Single-residue swaps in a nanobody directed at rice Dicer homolog 3b

The target is the double-stranded RNA-binding (DRBM) domain of endoribonuclease Dicer homolog 3b from Oryza sativa subsp. japonica. The site consists mainly of helices and adjoining loops, where leucine and isoleucine side chains lie among charged residues.

Target sequence: LALPPYRELLELCSHIGCFLNSKCTSKGEEVIIEMSLQLRDELLVAQGHDRNKKRAKAKAASRILADLKQ

Starting binder, a 124-residue nanobody: EVQLLESGGGEVQPGGSLRLSCAASGFTFSDYYMSWYRQAPGKQREWVSIIFLNGRTAYAESVKGRFTISRDNAKNTLYLQMSSLRAEDTAVYYCARLVYVYTPDGRGEIVPYWGQGTLVTVKP

In silico complex, binder last:
């Protein structure tokens, strides 16, 4: 199951017309997730780094959500 | 008790403008994403626009460039400025508060709270 920050973002996108993409790459023992959310005239991009892919996604999603909430 | 009261609907000619308002009460307005949806006769309710806590906005493609969402947190009021109206914009417009709700199993979902709606009619 997706961790809460990522699940929140997925749920938001299912209710509105925003597109969420993620790209996963590896660097040694770490996973790097680059997550992007396409808004009207703006692309929000954030990265999450963790040894665990789910936590890396959660970190990236949390940063996008923080930007939307700040 | 949460309340959302829409107003400002009415009849308008094509190309005209209307400003919808949504008065909110029963919750801390500034803490929530606010959005507009609409429902045309015989169709499903569709998303129109959202305003995030930081003032960023997003719009459905069909209204992009013609509608502007805004909020006044001091007045607990959400707005939708509509311009260049077309016959296909005819619908009941709903104010909505979007809340992400956690469930005990660690899942969650967005739960909308709906207003009563205000009718916008764009004459053919």
């Amino acid at each position: 199951l997706a961790l809460p920050p990522y699940r929140e973002l997925l749920e938001l996108c299912s209710h509105i017309g925003c597109f969420l993409n993620s790209k996963c790459t590896s660097k040694g023992e770490e996973v790097i997730i680059e997550m992007s959310l396409q808004l009207r005239d703006e692309l929000l991009v954030a990265q999450g780094h963790d040894r665990n892919k789910k936590r890396a996604k959660a970190k990236a999603a949390s940063r996008i959500l923080a930007d939307l909430k700040q | 008790e949460v309340q959302l009261l829409e107003s400002g609907g009415g009849e308008v000619q094509p190309g005209g403008s209307l400003r919808l308002s949504c008065a909110a009460s029963g919750f801390t307005f500034s803490d929530y994403y606010m959005s507009w949806y609409r429902q045309a006769p015989g169709k499903q309710r569709e998303w129109v626009s959202i305003i995030f806590l930081n003032g960023r906005t997003a719009y459905a493609e069909s209204v992009k460039g013609r509608f502007t969402i805004s909020r006044d947190n001091a007045k607990n009021t959400l707005y939708l400025q509509m311009s260049s109206l077309r016959a296909e914009d005819t619908a009941v417009y709903y104010c909505a508060r979007l809340v992400y709700v956690y469930t005990p199993d660690g899942r969650g979902e967005i739960v909308p709270y709906w207003g009563q709606g205000t009718l916008v009619t764009v004459k053919p």

Numbering runs sequentially along each chain and follows no antibody scheme. Every structure and effect on binding reported here comes from computation, not experiment. Each mutant is made from, and compared with, the best design so far, termed the template.

Mutant 1. For glutamate 109 to proline, the prediction is poorer binding. In the template, this CDR3 residue only grazes target Glu11, and the mutant cannot be placed on the target with confidence. So light a contact explains little, but proline may restrict the backbone beside binder Ile110, whose main chain hydrogen-bonds to target Glu11.

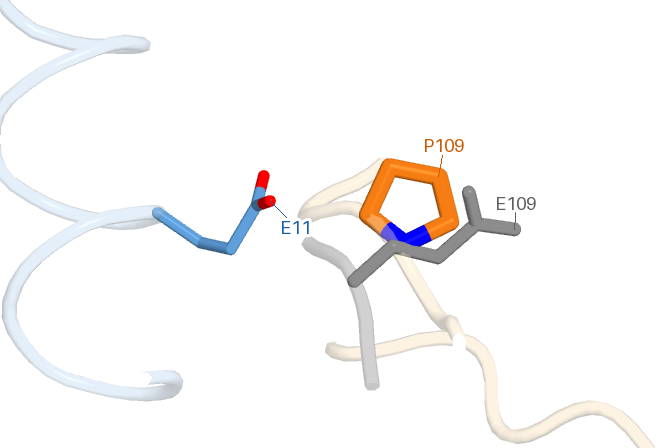
Glutamate 109 to proline near target Glu11, with the old side chain in gray, the new one in orange and the target residue in blue. In every panel, a dashed line is a polar contact in that particular model; the text follows the consensus of the predictions, so the two can differ.

Mutant 2. The phenylalanine 52 to arginine variant is predicted to bind far less avidly than the template. The CDR2 phenyl ring rests against target Leu39 and Leu68, whereas arginine yields no reliable binding mode. These leucines probably need a broad nonpolar partner and offer nothing to offset a buried charge.

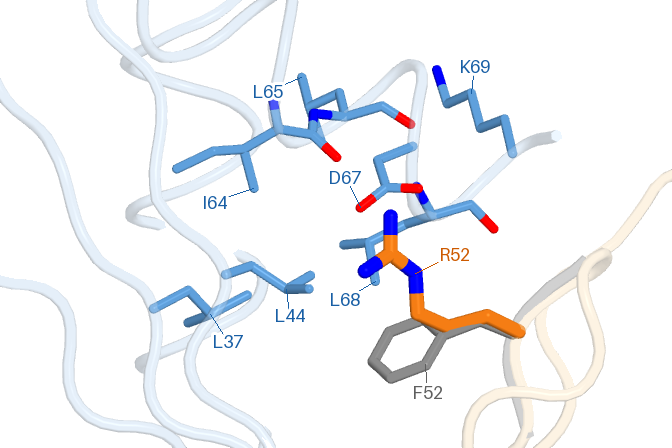
Phenylalanine 52 to arginine, overlaid on the template pose, with target residues including Leu37, Leu44 and Leu68.

Mutant 3. With isoleucine 110 changed to glycine, the nanobody is expected to be a much inferior binder. Besides its backbone hydrogen bond, Ile110 in CDR3 lies against target Glu11, Leu12 and His15. The mutant's placement is uncertain, but glycine removes the side chain that covers this helical surface and may also loosen the loop.

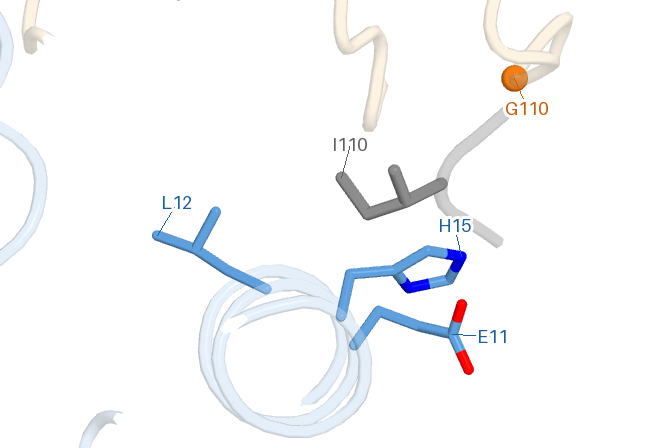
Isoleucine 110 to glycine, overlaid on the template pose, with target Glu11, Leu12 and His15.

Mutant 4. The binder carrying asparagine 54 to leucine falls far short of the template in predicted binding. Asn54 in CDR2 hydrogen-bonds to the backbone of target Asp67, shares a main-chain hydrogen bond with target Leu68, and contacts both Leu68 and Gln70. No dependable complex emerges with leucine, perhaps because its side chain cannot reproduce the amide's hydrogen bonding.

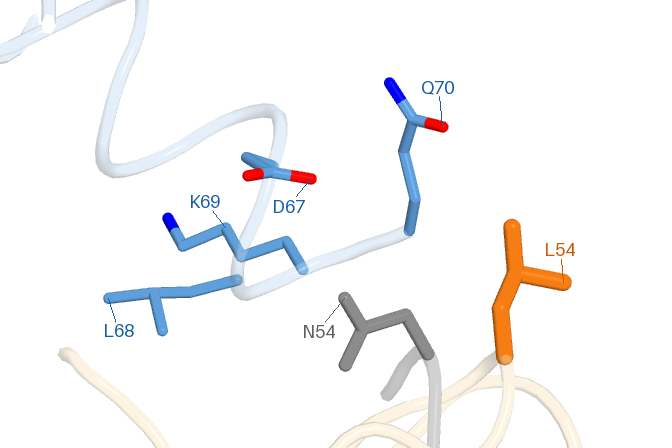
Asparagine 54 to leucine, with target Asp67, Leu68, Lys69 and Gln70.

Mutant 5. With tyrosine 102 swapped to valine, modelling suggests that the nanobody binds worse. The CDR3 tyrosine leans on target Pro4, a common pairing of aromatic and proline rings. Valine's contacts are unresolved, although it may be too short to reach the proline.

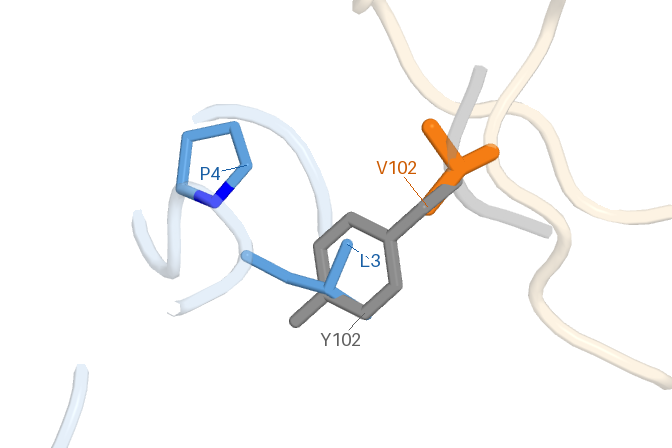
Tyrosine 102 to valine, with target Leu3 and Pro4.

Mutant 6. The computed result of tyrosine 100 to histidine is much poorer binding. Tyr100 in CDR3 lies along target Arg7 and Glu8, and the mutant finds no well-defined orientation. The smaller, more polar imidazole probably covers the aliphatic parts of these side chains less well.

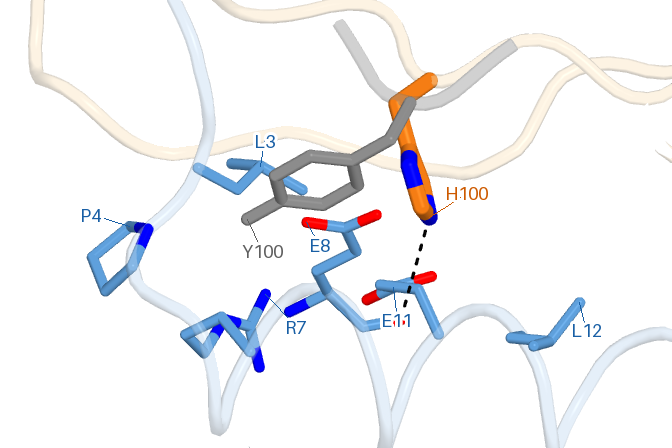
Tyrosine 100 to histidine, with target residues including Arg7, Glu8 and Glu11.

Mutant 7. The tyrosine 100 to glutamate variant is expected to bind far less avidly than the template. Its position on the target is also uncertain. Loss of the large ring against target Arg7 and Glu8 is the likely shared cause, and any attraction to Arg7 could be offset by repulsion from Glu8.

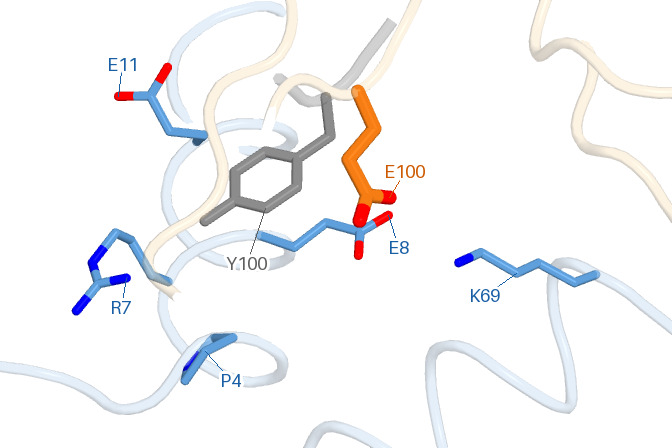
Tyrosine 100 to glutamate, overlaid on the template pose, with target residues including Arg7, Glu8 and Glu11.

Mutant 8. With tyrosine 33 changed to glutamate, the nanobody is predicted to be a greatly inferior binder. The CDR1 ring contacts target Leu12 and Lys69, while the mutant gives no trustworthy arrangement. A carboxylate could in principle pair with the lysine, but it is presumably a poor replacement for a ring beside the leucine.

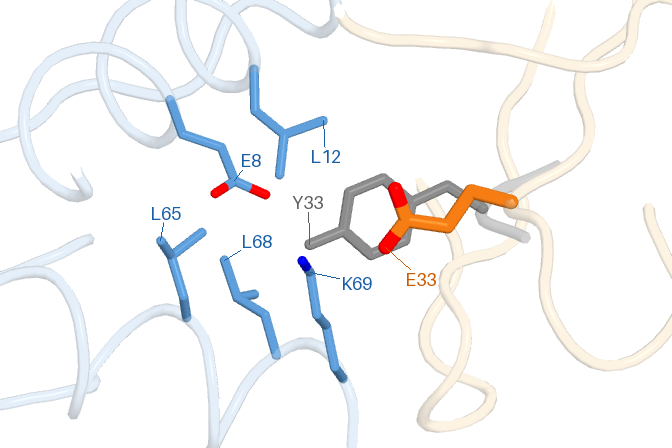
Tyrosine 33 to glutamate, with target Glu8, Leu12, Leu65, Leu68 and Lys69.

Mutant 9. The binder carrying glycine 108 to lysine underperforms the template in modelled binding. Gly108 in CDR3 only brushes target Arg7 and Glu11, and lysine's contacts cannot be assigned, so the cause is unclear. The loop may need glycine's backbone freedom, or the added positive charge may be unwelcome near Arg7.

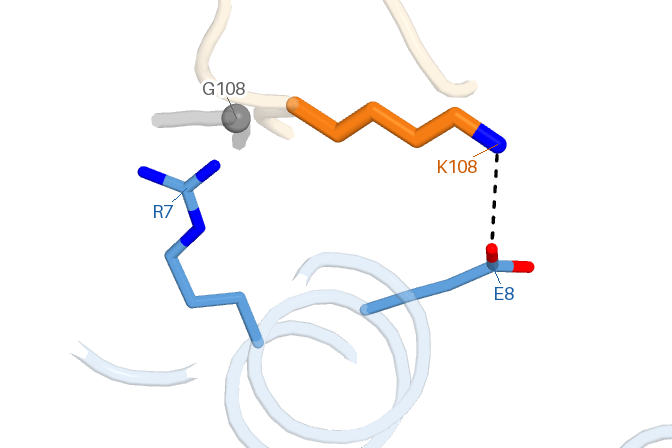
Glycine 108 to lysine, with target Arg7 and Glu8.

Mutant 10. With arginine 107 swapped to serine, modelling suggests that the nanobody binds better. The CDR3 arginine makes glancing contact with target Leu1 and Arg7, and serine keeps only the touch on Arg7. No new contact accounts for the gain, which may reflect relief of repulsion between the two arginines. This mutant becomes the template.

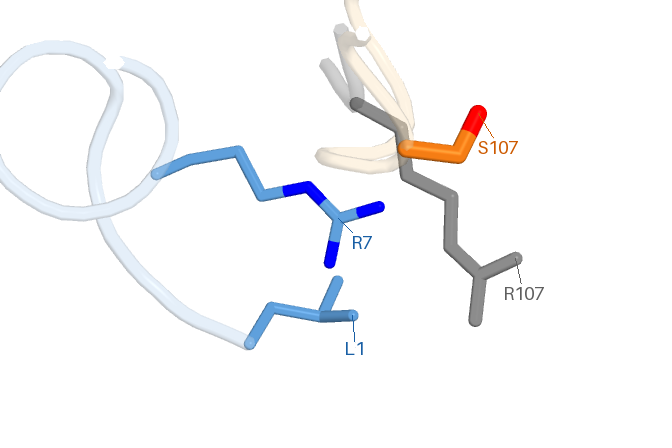
Arginine 107 to serine, with target Leu1 and Arg7.

Mutant 11. For asparagine 54 to serine, the prediction is much poorer binding. The template's hydrogen bonds to target Asp67 and Leu68 give way to an ill-defined complex. Serine can form hydrogen bonds but is shorter, so this result, taken with leucine's, suggests that the position needs both the reach and the polarity of asparagine.

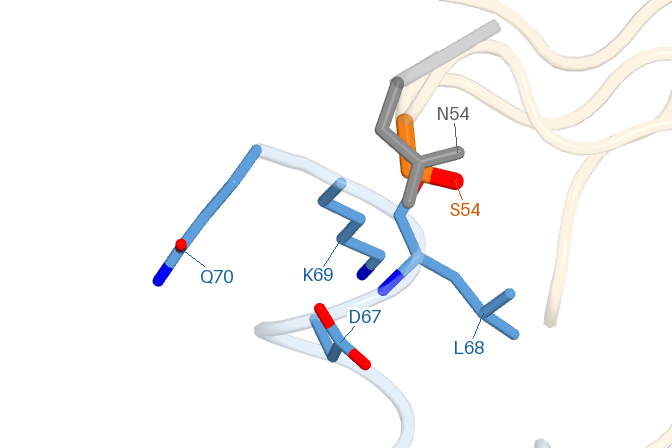
Asparagine 54 to serine, overlaid on the template pose, with target Asp67, Leu68, Lys69 and Gln70.

Mutant 12. The tyrosine 33 to phenylalanine variant is predicted to bind far more avidly than the template. The ring keeps its contacts with target Leu12 and Lys69 and adds target Leu68, although binder Ile110 loses a backbone hydrogen bond to target His15. Removing the hydroxyl probably lets the ring settle among the leucines without burying a polar group, consistent with the glutamate result. This mutant, bearing Phe33 and Ser107, becomes the template.

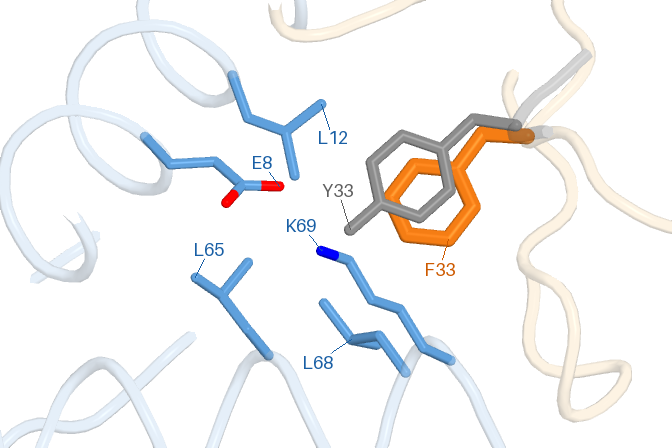
Tyrosine 33 to phenylalanine, with target Glu8, Leu12, Leu65, Leu68 and Lys69.

Mutant 13. With glycine 106 changed to leucine, the nanobody is expected to be an inferior binder. Gly106 in CDR3 lightly touches target Arg7, whereas leucine makes no consistent contact with the target. The swap appears to give up backbone flexibility for a hydrophobic group that finds no partner across the interface.

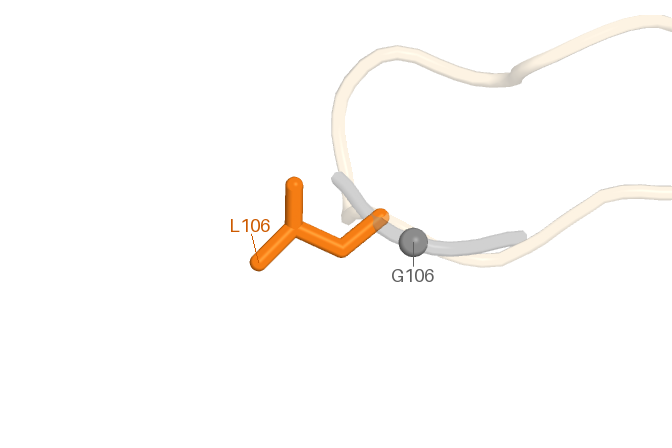
Glycine 106 to leucine, with no target residue near enough to be drawn.

Mutant 14. The binder carrying asparagine 54 to serine, now alongside Phe33, falls far below the template in predicted binding. Asparagine still bonds to the backbone of target Asp67 and Leu68, and serine again leaves the binding mode undetermined. The added contact between binder Phe33 and target Leu68 apparently cannot compensate.

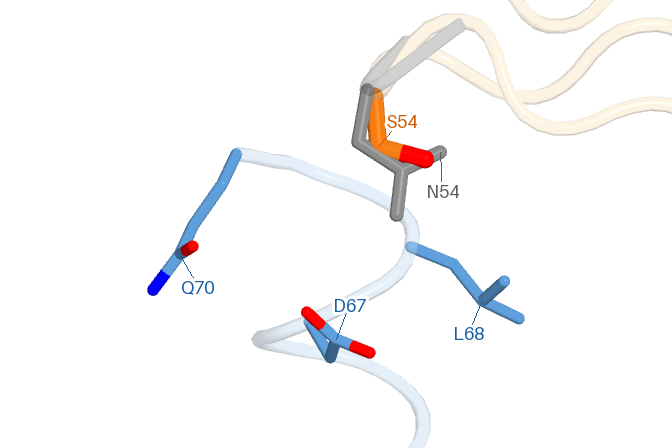
Asparagine 54 to serine, overlaid on the template pose, with target Asp67, Leu68 and Gln70.

Mutant 15. With glutamate 109 swapped to proline in the current template, modelling suggests that the nanobody binds far worse. Binder Glu109 now sits against target Glu11, while the proline mutant again lacks a reliable placement. The fuller contact may explain why the penalty exceeds that in mutant 1, with backbone restriction plausible in both.

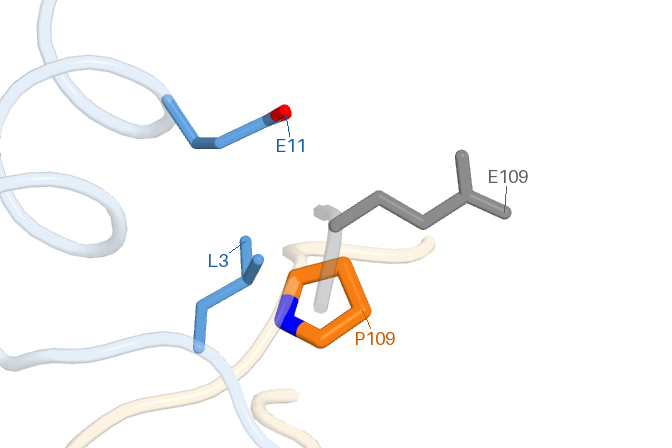
Glutamate 109 to proline, with target Leu3 and Glu11.

Mutant 16. The computed result of phenylalanine 52 to leucine is much poorer binding. The ring now spans target Ile16, Leu39 and Leu68, and no convincing fit is found for leucine. Since both leucine and arginine fare badly, this patch seems to require the ring's size and flatness as well as its hydrophobicity.

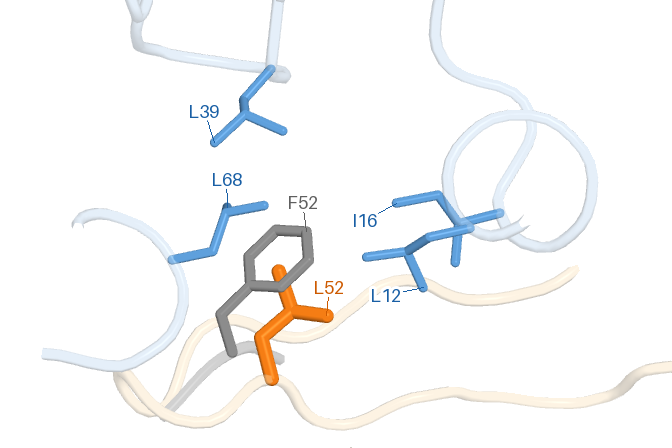
Phenylalanine 52 to leucine, with target Leu12, Ile16, Leu39 and Leu68.

Mutant 17. The valine 101 to glycine variant is expected to bind far less avidly than the template. Val101 in CDR3 has no persistent target contact, and glycine merely skims target Leu3, but the neighbors shift. Binder Tyr100 gains contact with target Leu3 and a hydrogen bond to the backbone of target Glu8, binder Tyr102 moves from target Pro4 to Leu1, and binder Trp47 loses target Gly17. Valine therefore probably acts indirectly, by holding the loop in shape.

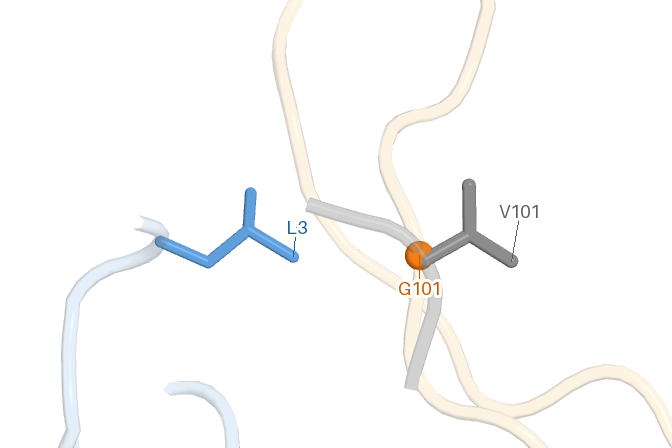
Valine 101 to glycine, with target Leu3.

Mutant 18. With tyrosine 100 changed to asparagine, the nanobody is predicted to be a much inferior binder. The ring that covers target Arg7 and Glu8 is gone, and the resulting complex is poorly defined. Like histidine and glutamate, asparagine probably offers too little surface to replace it.

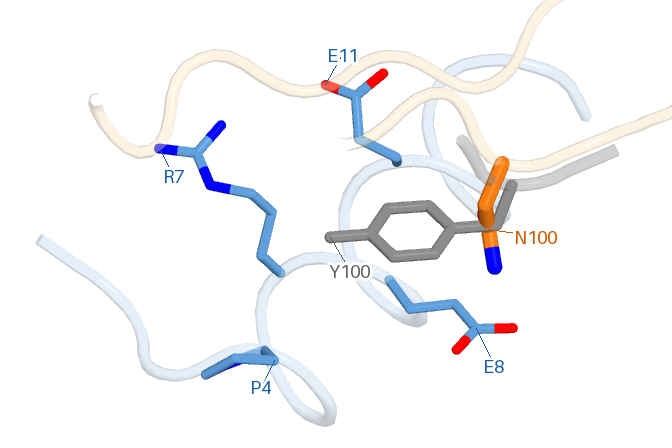
Tyrosine 100 to asparagine, overlaid on the template pose, with target Pro4, Arg7, Glu8 and Glu11.

The best design overall is mutant 12, which combines arginine 107 to serine with tyrosine 33 to phenylalanine. Its interface is modelled with confidence, and it is predicted to bind far better than the starting nanobody.

Final sequence: EVQLLESGGGEVQPGGSLRLSCAASGFTFSDYFMSWYRQAPGKQREWVSIIFLNGRTAYAESVKGRFTISRDNAKNTLYLQMSSLRAEDTAVYYCARLVYVYTPDGSGEIVPYWGQGTLVTVKP

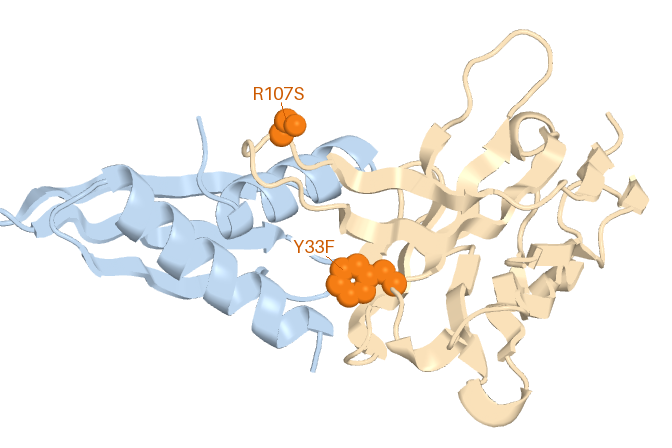
The final complex, with the target in pale blue, the binder in pale orange and the swapped side chains, Phe33 and Ser107, as orange spheres.

The predictions favor a binder that covers target Leu12, Ile16, Leu39 and Leu68 with nonpolar rings, supplied by phenylalanine at binder positions 33 and 52. They also favor asparagine at 54 to bond with the target backbone, tyrosine at 100 against target Arg7 and Glu8, tyrosine at 102 against target Pro4, and isoleucine at 110 across target Glu11, Leu12 and His15. Other modelled contacts are untested by swaps, including binder Trp47 and Ile50 on target Ile16, the hydrogen bond from binder Tyr37 to the backbone of target His15, and salt bridges from binder Arg56 to target Glu42 and Asp67.

Within CDR3, the predictions prefer serine to arginine at 107, near target Arg7, and support keeping Val101, Gly106, Gly108 and Glu109, probably in part for the loop's shape. They disfavor charged side chains at 33 and 52, smaller ones at 52, 100, 102 and 110, leucine or serine at 54, glycine at 101, bulk at 106 and 108, and proline at 109.